We began with a 64-residue minibinder set against region 4 of Sigma-70 from Eubacteriales.

The target sequence: MKREEVINLSEEWLKSVPDLKKRIRLIDVALKKDSYDKGMIEKLQHEKDKLNKKLSRIIKAIGTLEEENQKIICYRYFEGLTYKEIALRVHAGERTVYRRIQNKLLLQVGRIMFGFEDEFWRIFIED

The starting binder: MSSSSSSEDEKDKKLAREHIEALIKEFEEDDPEVFERFTKELREARTKKELFALIYRVVREMLS

Predicted starting complex, target first:
């Protein structure tokens, strides 16, 4: 797997979080109505469990980062801030923020989300 | 010119197979047809390059 492929997949995973949360909320609303038969309730609960597994994997990966870098990821992908807006908040240059996300943070998050151990990472992803 | 490379390739392939097994196991309960497909692909993969390509496909399927 190439380094760029890990970066792109990590970005896709992070961008999916708002949709995952929305879908979970919609299932919770449906389950609260308590108007479905047992088979439909089981299908809804199963789908919710699958979505929670994906979300938990993403959140766990972000949680392994240093606090400042967790904020940068959340600013970019969950709050939708531009690189310029993030740079102002963290007192850095815009290009520095861009390079940190693209060349460091997306790889670090991807390594955890995709379950790459240190030895495996060196073998697959190093230039 | 690569005898030591051959021994490291086998170590690399072992690590890749273990990683892929862990990833595809996540489909076993939720998507058993996907699990069976990737299990077959893992069994048939022989080269390090084939295993690396399989990892990419599995991770992409996990996002779907």
């Amino acid at each position: 797997m190439k380094r760029e492929e890990v970066i792109n997949l990590s970005e896709e995973w992070l961008k999916s979080v708002p949709d995952l949360k929305k879908r979970i909320r919609l299932i919770d609303v449906a389950l609260k109505k308590d108007s479905y038969d047992k088979g439909m309730i089981e299908k809804l609960q199963h789908e919710k469990d699958k979505l929670n597994k994906k979300l938990s994997r993403i959140i766990k990966a972000i949680g392994t980062l240093e606090e400042e870098n967790q904020k940068i990821i959340c600013y970019r992908y969950f709050e939708g801030l531009t690189y310029k807006e993030i740079a102002l908040r963290v007192h850095a240059g815009e290009r520095t923020v861009y390079r940190r996300i693209q060349n460091k943070l997306l790889l670090q998050v991807g390594r955890i989300m995709f379950g790459f151990e240190d030895e495996f990472w060196r073998i697959f992803i190093e230039d | 010119m690569s005898s030591s490379s051959s021994s490291e390739d086998e170590k690399d392939k072992k690590l890749a197979r273990e990683h892929i097994e862990a990833l595809i196991k996540e489909f076993e309960e939720d998507d058993p047809e996907v699990f069976e497909r990737f299990t077959k692909e893992l069994r048939e993969a022989r080269t390090k390059k084939e295993l690396f390509a399989l990892i990419y496909r599995v991770v992409r399927e996990m996002l779907s």

Every structure and binding effect described here was computed, and none was measured.

The binder rested on the target through its first and third helices. On helix 1, Leu15 lay against the target's Glu119 and Phe120, and His19 against its Gly115, Phe116 and Phe120. Further along, the binder's Glu26, Asp30 and Asp31 formed salt bridges with the target's Arg57, Lys53 and Lys50, respectively. Helix 3 offered a mostly hydrophobic stripe of Phe52, Ile55, Tyr56, Val59, Met62 and Leu63, covering target side chains such as Leu9, Trp13 and Phe124.

All mutations were in the binder, and we compared each mutant with the parent sequence, meaning the best design up to that point.

## Mutant 1: p.Ala22Lys

Carrying p.Ala22Lys, the binder was predicted to bind no differently from the parent sequence. Ala22, on helix 1, had no stable partner, whereas lysine reached the target's Glu117 to form a salt bridge. Meanwhile the binder's Leu15 picked up the target's Ile123, and the binder's Ala16 left the target's Phe124. Water competes for exposed charges, which may be why the new bridge added so little.

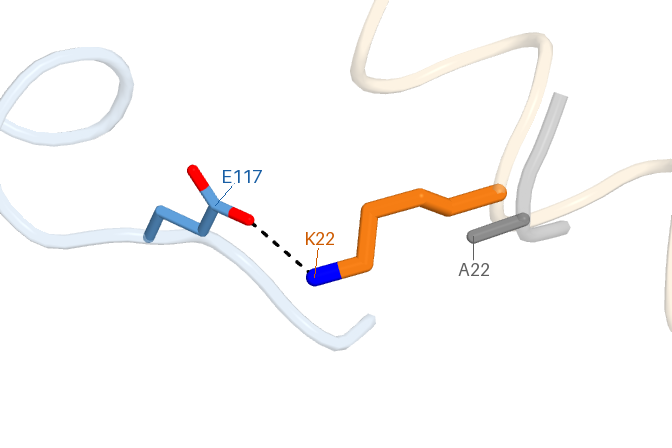
The p.Ala22Lys site beside target Glu117, with the old side chain in gray, the new one in orange and the target residue in blue. Throughout, dashed lines are the polar contacts of just the one model drawn; only those that persist from model to model count as bonds in the text.

## Mutant 2: p.Leu15Val

For p.Leu15Val, the predicted affinity was essentially unaltered. The shorter, branched valine kept leucine's packing from helix 1 onto the target's Glu119 and Phe120 and added Ile123, while the binder's Ala16 lost the target's Phe124. One hydrophobic side chain apparently stood in for another.

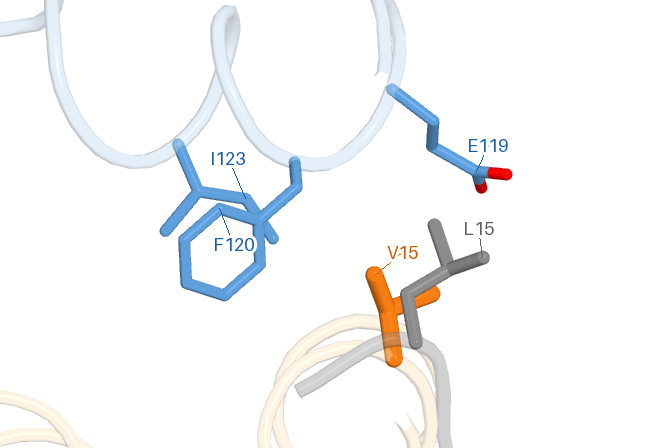
The p.Leu15Val site with target Glu119, Phe120 and Ile123.

## Mutant 3: p.Leu15Thr

Bearing p.Leu15Thr, the binder held the target with much the same computed strength. Threonine gave up the target's Glu119 and Phe120 for Ile123. Nearby, the binder's Asp12 gained a salt bridge to the target's Arg122 but also approached the like-charged Glu119. These shifts may have cancelled out.

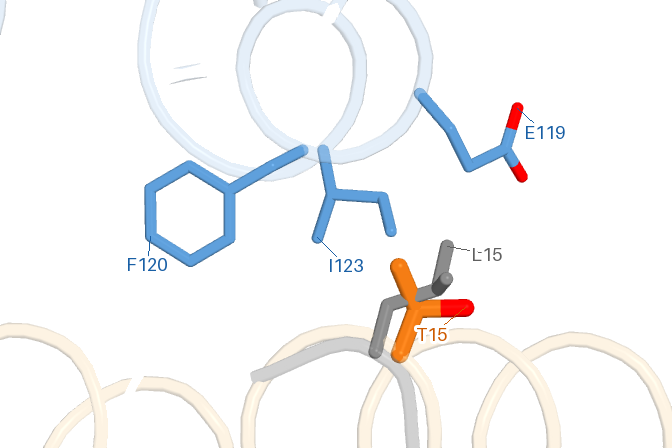
The p.Leu15Thr mutation beside target Glu119, Phe120 and Ile123.

## Mutant 4: p.Leu63Met

Swapping in p.Leu63Met was expected to leave an equally good binder. Near the end of helix 3, leucine had touched the target's Glu12 and Trp13, and methionine kept only Trp13. A flexible, nonpolar side chain seemed acceptable beside that aromatic ring.

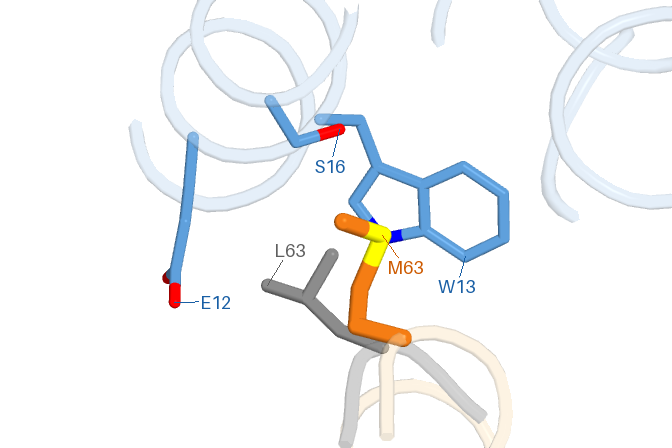
The p.Leu63Met site with target Glu12, Trp13 and Ser16.

## Mutant 5: p.Ser64Thr

The modelled interaction between the target and the p.Ser64Thr mutant was practically unaffected. The binder's terminal serine had only grazed the target's Lys54, while threonine made a backbone hydrogen bond to it. A bond at a potentially mobile chain end was perhaps worth little.

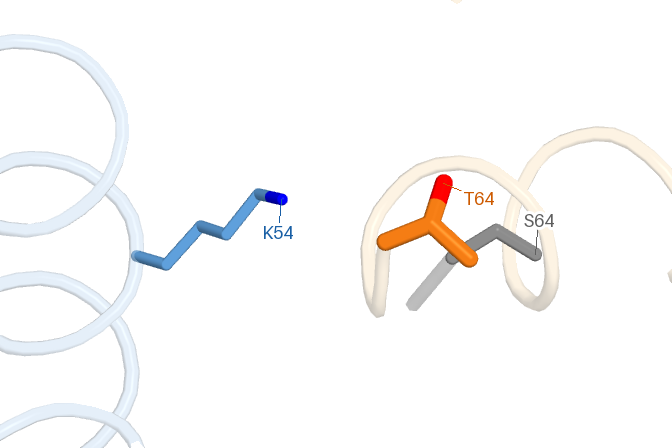
The p.Ser64Thr mutation next to target Lys54.

## Mutant 6: p.Leu63Gly

With p.Leu63Gly, the binder was predicted to be about as strong as the parent sequence. Removing the side chain erased its packing against the target's Glu12 and Trp13, and a backbone hydrogen bond to the target's Lys54 appeared. Either that bond compensated, or leucine had contributed little.

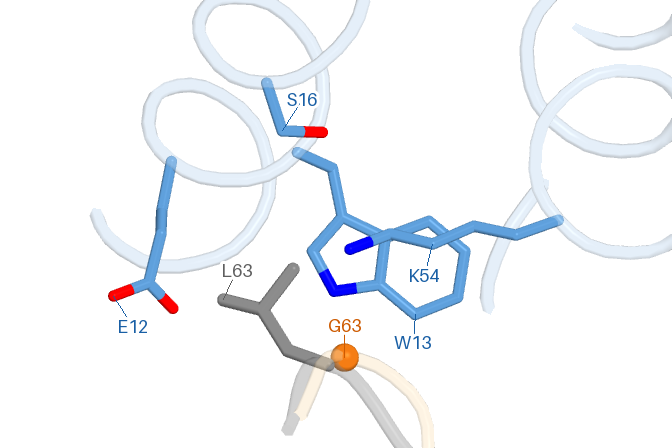
The p.Leu63Gly site among target Glu12, Trp13, Ser16 and Lys54.

## Mutant 7: p.Leu63Arg

For p.Leu63Arg, the computed affinity was compromised. Leucine had rested on the target's Glu12 and Trp13, but this mutant could not be placed reliably, so we had no new contacts to read. Since glycine was tolerated, the likelier problem was the added charge, perhaps because the target's Lys54 lay nearby.

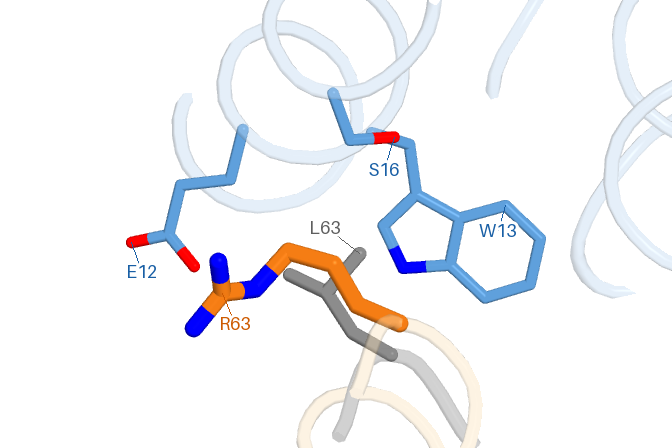
The p.Leu63Arg mutation with target Glu12, Trp13 and Ser16.

## Mutant 8: p.Leu15Asp and p.Arg60Glu

Bearing p.Leu15Asp and p.Arg60Glu, the binder was predicted to bind less strongly. Leu15 had lain against the target's Glu119 and Phe120, and Arg60, on helix 3, had paired with the target's Glu12. The mutant's placement was uncertain. Each mutation put an acid where the binder had faced a glutamate, so repulsion was plausible, though we could not apportion the blame.

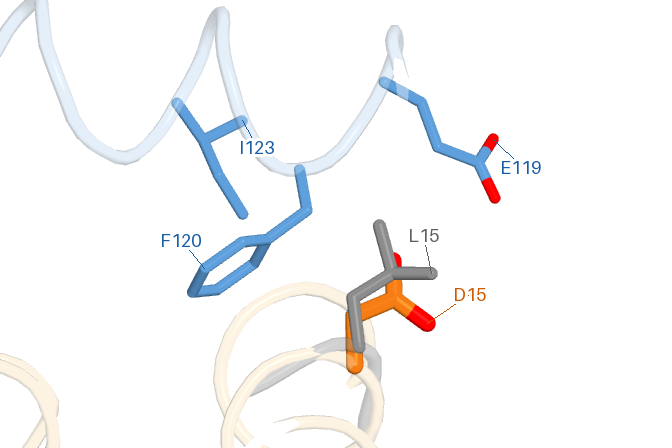
The p.Leu15Asp site with target Glu119, Phe120 and Ile123.

## Mutant 9: p.Asp30Lys and p.Arg60Leu

Introducing p.Asp30Lys and p.Arg60Leu was expected to leave a weaker binder. Asp30, on helix 1, had touched the target's His46 and Lys50 and paired with its Lys53. No trustworthy arrangement emerged for the mutant. Lysine might have been repelled by that basic patch, and leucine could not replace the salt bridge from Arg60 to the target's Glu12; either could have mattered.

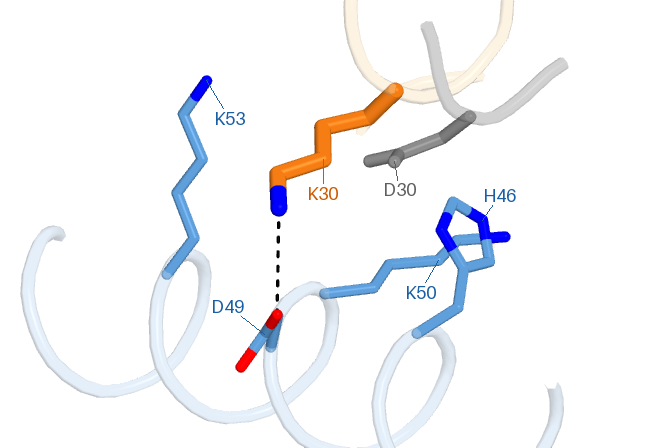
The p.Asp30Lys site with target His46, Asp49, Lys50 and Lys53.

## Mutant 10: p.Leu63Lys

With p.Leu63Lys, the predicted interaction with the target suffered. The complex was too uncertain to show what replaced leucine's contacts with the target's Glu12 and Trp13. Lysine echoed arginine, suggesting that a long, positive side chain did not suit this position, even with a target glutamate close by.

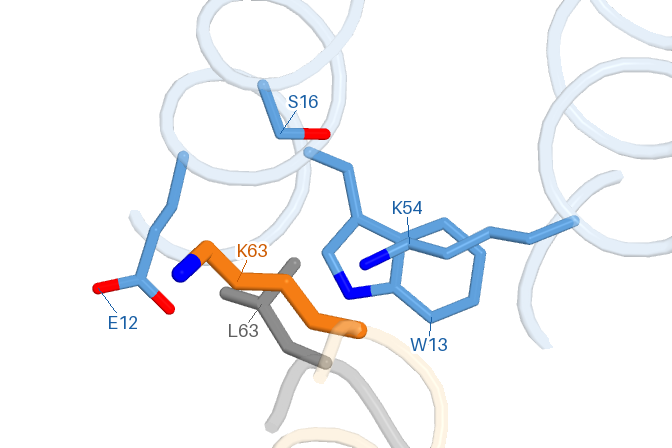
The p.Leu63Lys mutation among target Glu12, Trp13, Ser16 and Lys54.

## Mutant 11: p.Lys11Asn and p.Met62Phe

Carrying p.Lys11Asn and p.Met62Phe, the binder roughly matched the parent sequence in predicted strength. On helix 1, asparagine lost lysine's salt bridge to the target's Glu119. On helix 3, phenylalanine kept methionine's contact with the target's Trp13 but lost Arg57. Neither lost contact looked essential, although the two mutations could have offset each other.

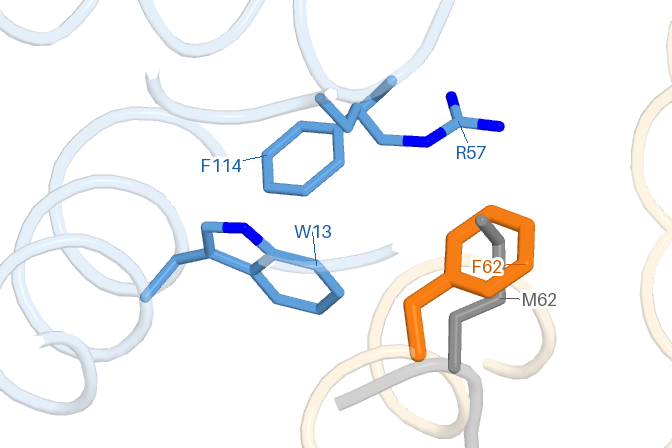
The p.Met62Phe site with target Trp13, Arg57 and Phe114.

## Mutant 12: p.Phe52Leu

For p.Phe52Leu, the predicted affinity improved, and this mutant replaced the starting design as the parent sequence. Leucine, on helix 3, kept phenylalanine's contact with the target's Phe124, and its backbone now hydrogen-bonded to that of the target's Met1. The binder's Lys48 also settled against that same Phe124. A smaller hydrophobic side chain may have let the helix seat more comfortably.

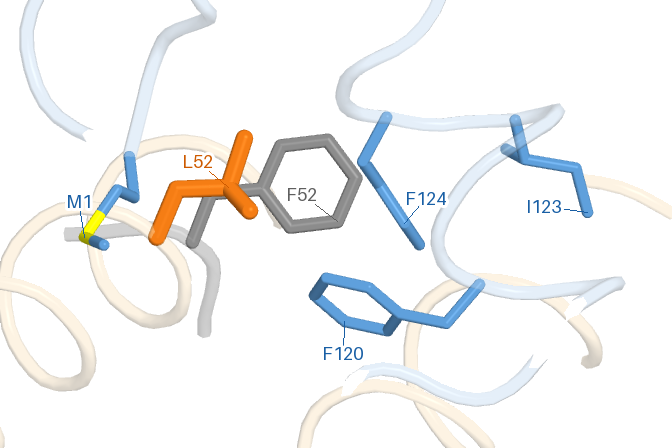
The p.Phe52Leu mutation with target Met1, Phe120, Ile123 and Phe124.

## Mutant 13: p.Lys48Thr and p.Leu63Lys

Bearing p.Lys48Thr and p.Leu63Lys, the binder was computed to bind less strongly than the new parent sequence. Both helix 3 positions kept their target partners: Phe124 for Thr48, and Glu12, Trp13 and Lys54 for Lys63. The binder's Leu52 gained target Phe120, while its Ile55 lost target Phe116. These contacts hardly explained the decline. Lys63 was the suspect from its earlier showing, but Thr48 was never tested alone.

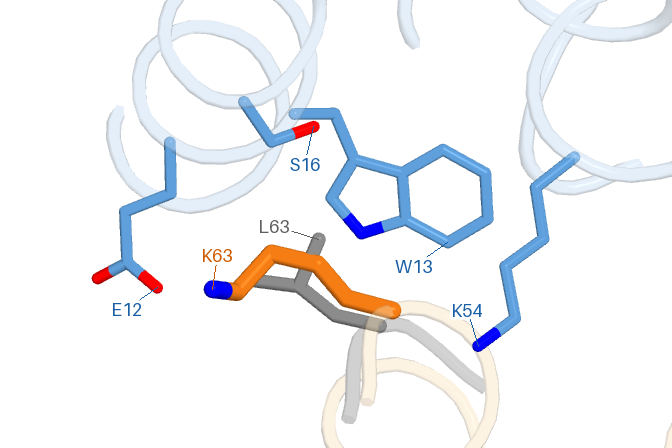
The p.Leu63Lys site beside target Glu12, Trp13, Ser16 and Lys54.

## Mutant 14: p.Leu15Arg and p.Ala53Leu

Swapping in p.Leu15Arg and p.Ala53Leu gave a binder predicted to be weaker. Arginine formed a salt bridge with the target's Glu119 but traded Phe120 for Ile123. On helix 3, Ala53 had just brushed the target's Met1, and leucine found no lasting partner. The backbone bond from the binder's Leu52 to that methionine also disappeared. Charge beside a hydrophobic patch may have been costly, but either mutation could have contributed.

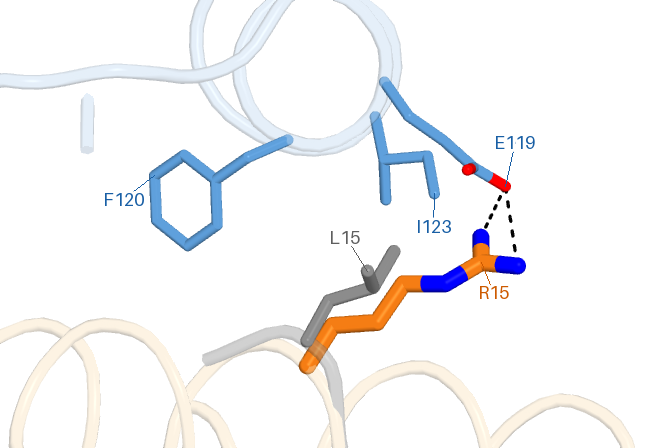
The p.Leu15Arg site with target Glu119, Phe120 and Ile123.

## Mutant 15: p.Glu26Asn

The computed interaction between the target and the p.Glu26Asn mutant was about the same as before. On helix 1, the salt bridge to the target's Arg57 became a hydrogen bond, and elsewhere the binder's Val59 gained the target's Met1. A neutral, polar partner apparently served that arginine well enough.

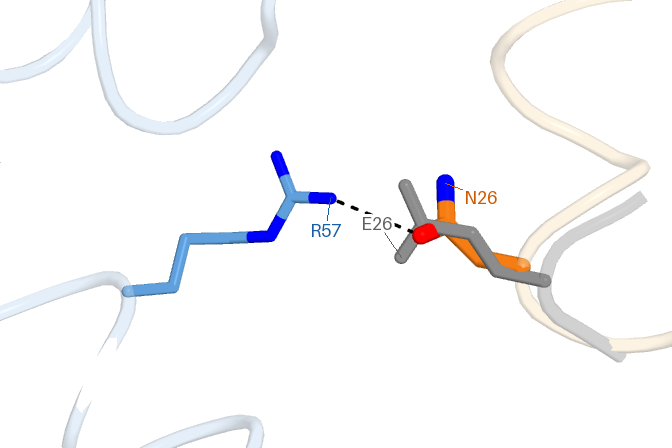
The p.Glu26Asn mutation next to target Arg57.

## Mutant 16: p.Tyr56Val

Carrying p.Tyr56Val, the binder was predicted to be stronger, and it became the parent sequence. Tyrosine, on helix 3, had spread over the target's Met1, Glu5 and Leu9, whereas valine touched only Leu9. The binder's Leu52 exchanged its backbone bond to the target's Met1 for packing, and its Leu63 reached the target's Ser16. Trimming the bulky ring possibly improved the fit along the helix.

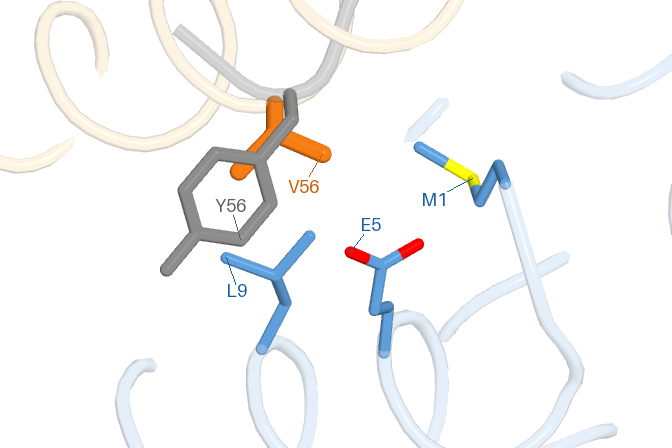
The p.Tyr56Val site with target Met1, Glu5 and Leu9.

## Mutant 17: p.Ser3Pro and p.Ile55Val

For p.Ser3Pro with p.Ile55Val, the modelled affinity was compromised. Position 3, in the binder's opening loop, made no persistent contact before or after. On helix 3, Ile55 had touched the target's Met1, Phe116 and Phe120, and the shorter valine no longer reached Phe120. That lost packing seemed the likelier cause, though we could not exclude the proline.

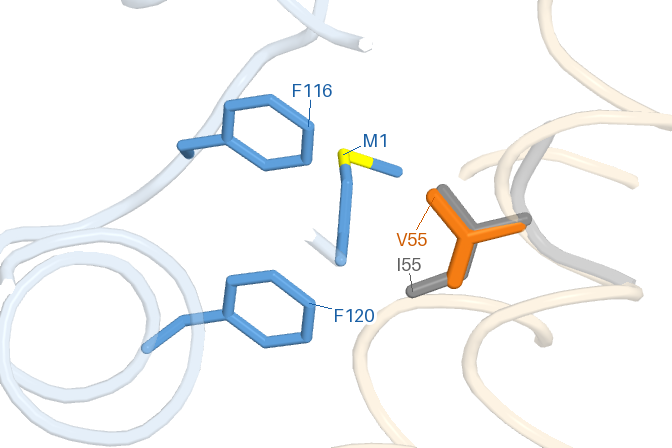
The p.Ile55Val mutation with target Met1, Phe116 and Phe120.

## Mutant 18: p.Leu15Lys

Bearing p.Leu15Lys, the binder was predicted to bind far less strongly. Lysine paired with the target's Glu119 and moved from Phe120 to Ile123, which the binder's Asp12 now touched too. The binder's Lys11 lost its own bridge to that glutamate, and its Leu52 lost the target's Met1. Threonine had left Phe120 without penalty in the starting design, so the trouble probably lay in bringing a charge into this largely hydrophobic spot.

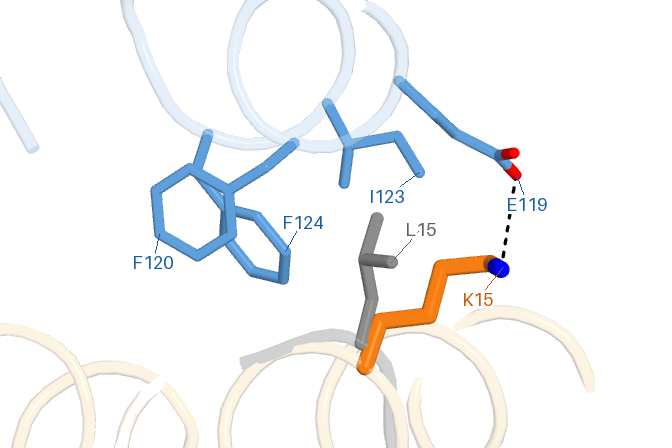
The p.Leu15Lys site among target Glu119, Phe120, Ile123 and Phe124.

## Mutant 19: p.Lys48Val and p.Val59Ile

Swapping in p.Lys48Val and p.Val59Ile was expected to leave a stronger binder, and both helix 3 mutations were kept. Lys48 had only skimmed the target's Phe124, whereas valine packed against it. Ile59 retained the target's Leu9, Trp13 and Phe114 and added a backbone hydrogen bond to Trp13. The binder's Leu52 gained target Phe120 as its Ile55 lost target Phe116. Better hydrophobic fit was a plausible explanation, but neither mutation could be credited separately.

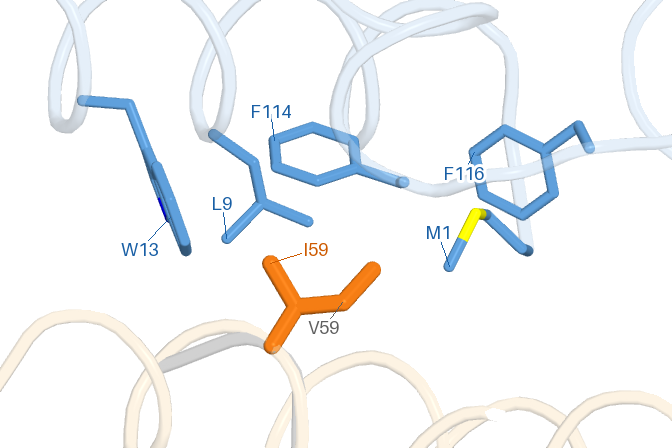
The p.Val59Ile site with target Met1, Leu9, Trp13, Phe114 and Phe116.

## The resulting design

The best sequence overall: MSSSSSSEDEKDKKLAREHIEALIKEFEEDDPEVFERFTKELREARTVKELLALIVRVIREMLS

It carried p.Lys48Val, p.Phe52Leu, p.Tyr56Val and p.Val59Ile, all on helix 3. It was predicted to bind far better than the starting design, and its interface was modelled with confidence.

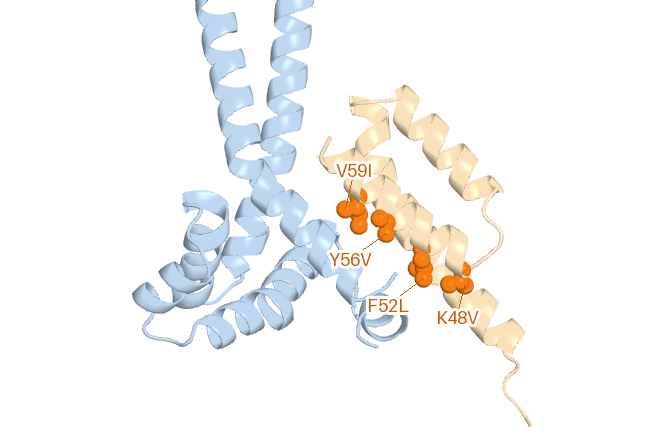
The whole final complex, with the target in pale blue, the binder in pale orange and the side chains that differ from the start as orange spheres.

## What this target wanted

The predictions favored an aliphatic stripe on binder helix 3: Val48 and Leu52 against target Phe124, Ile55 against target Met1 and Phe120, Val56 against target Leu9, and Ile59 against target Leu9, Trp13 and Phe114. Fit seemed to matter more than bulk, since smaller side chains beat the aromatic rings at 52 and 56, while a pair of mutations that shortened 55 fared worse.

On binder helix 1, they favored an uncharged residue at 15, where leucine, valine and threonine performed alike. His19 stayed against the target's phenylalanines but was never varied. Binder position 26 accepted glutamate or asparagine opposite target Arg57. The binder's Asp30 and Arg60 looked worth keeping opposite target Lys53 and Glu12, although they were changed only in double mutants.

Above all, the predictions favored keeping charge out of binder position 15, most clearly lysine, and keeping lysine and arginine out of 63, where leucine, methionine and glycine all served. Both positions sat beside a target glutamate, yet at both an uncharged residue was predicted to do better than a positive one.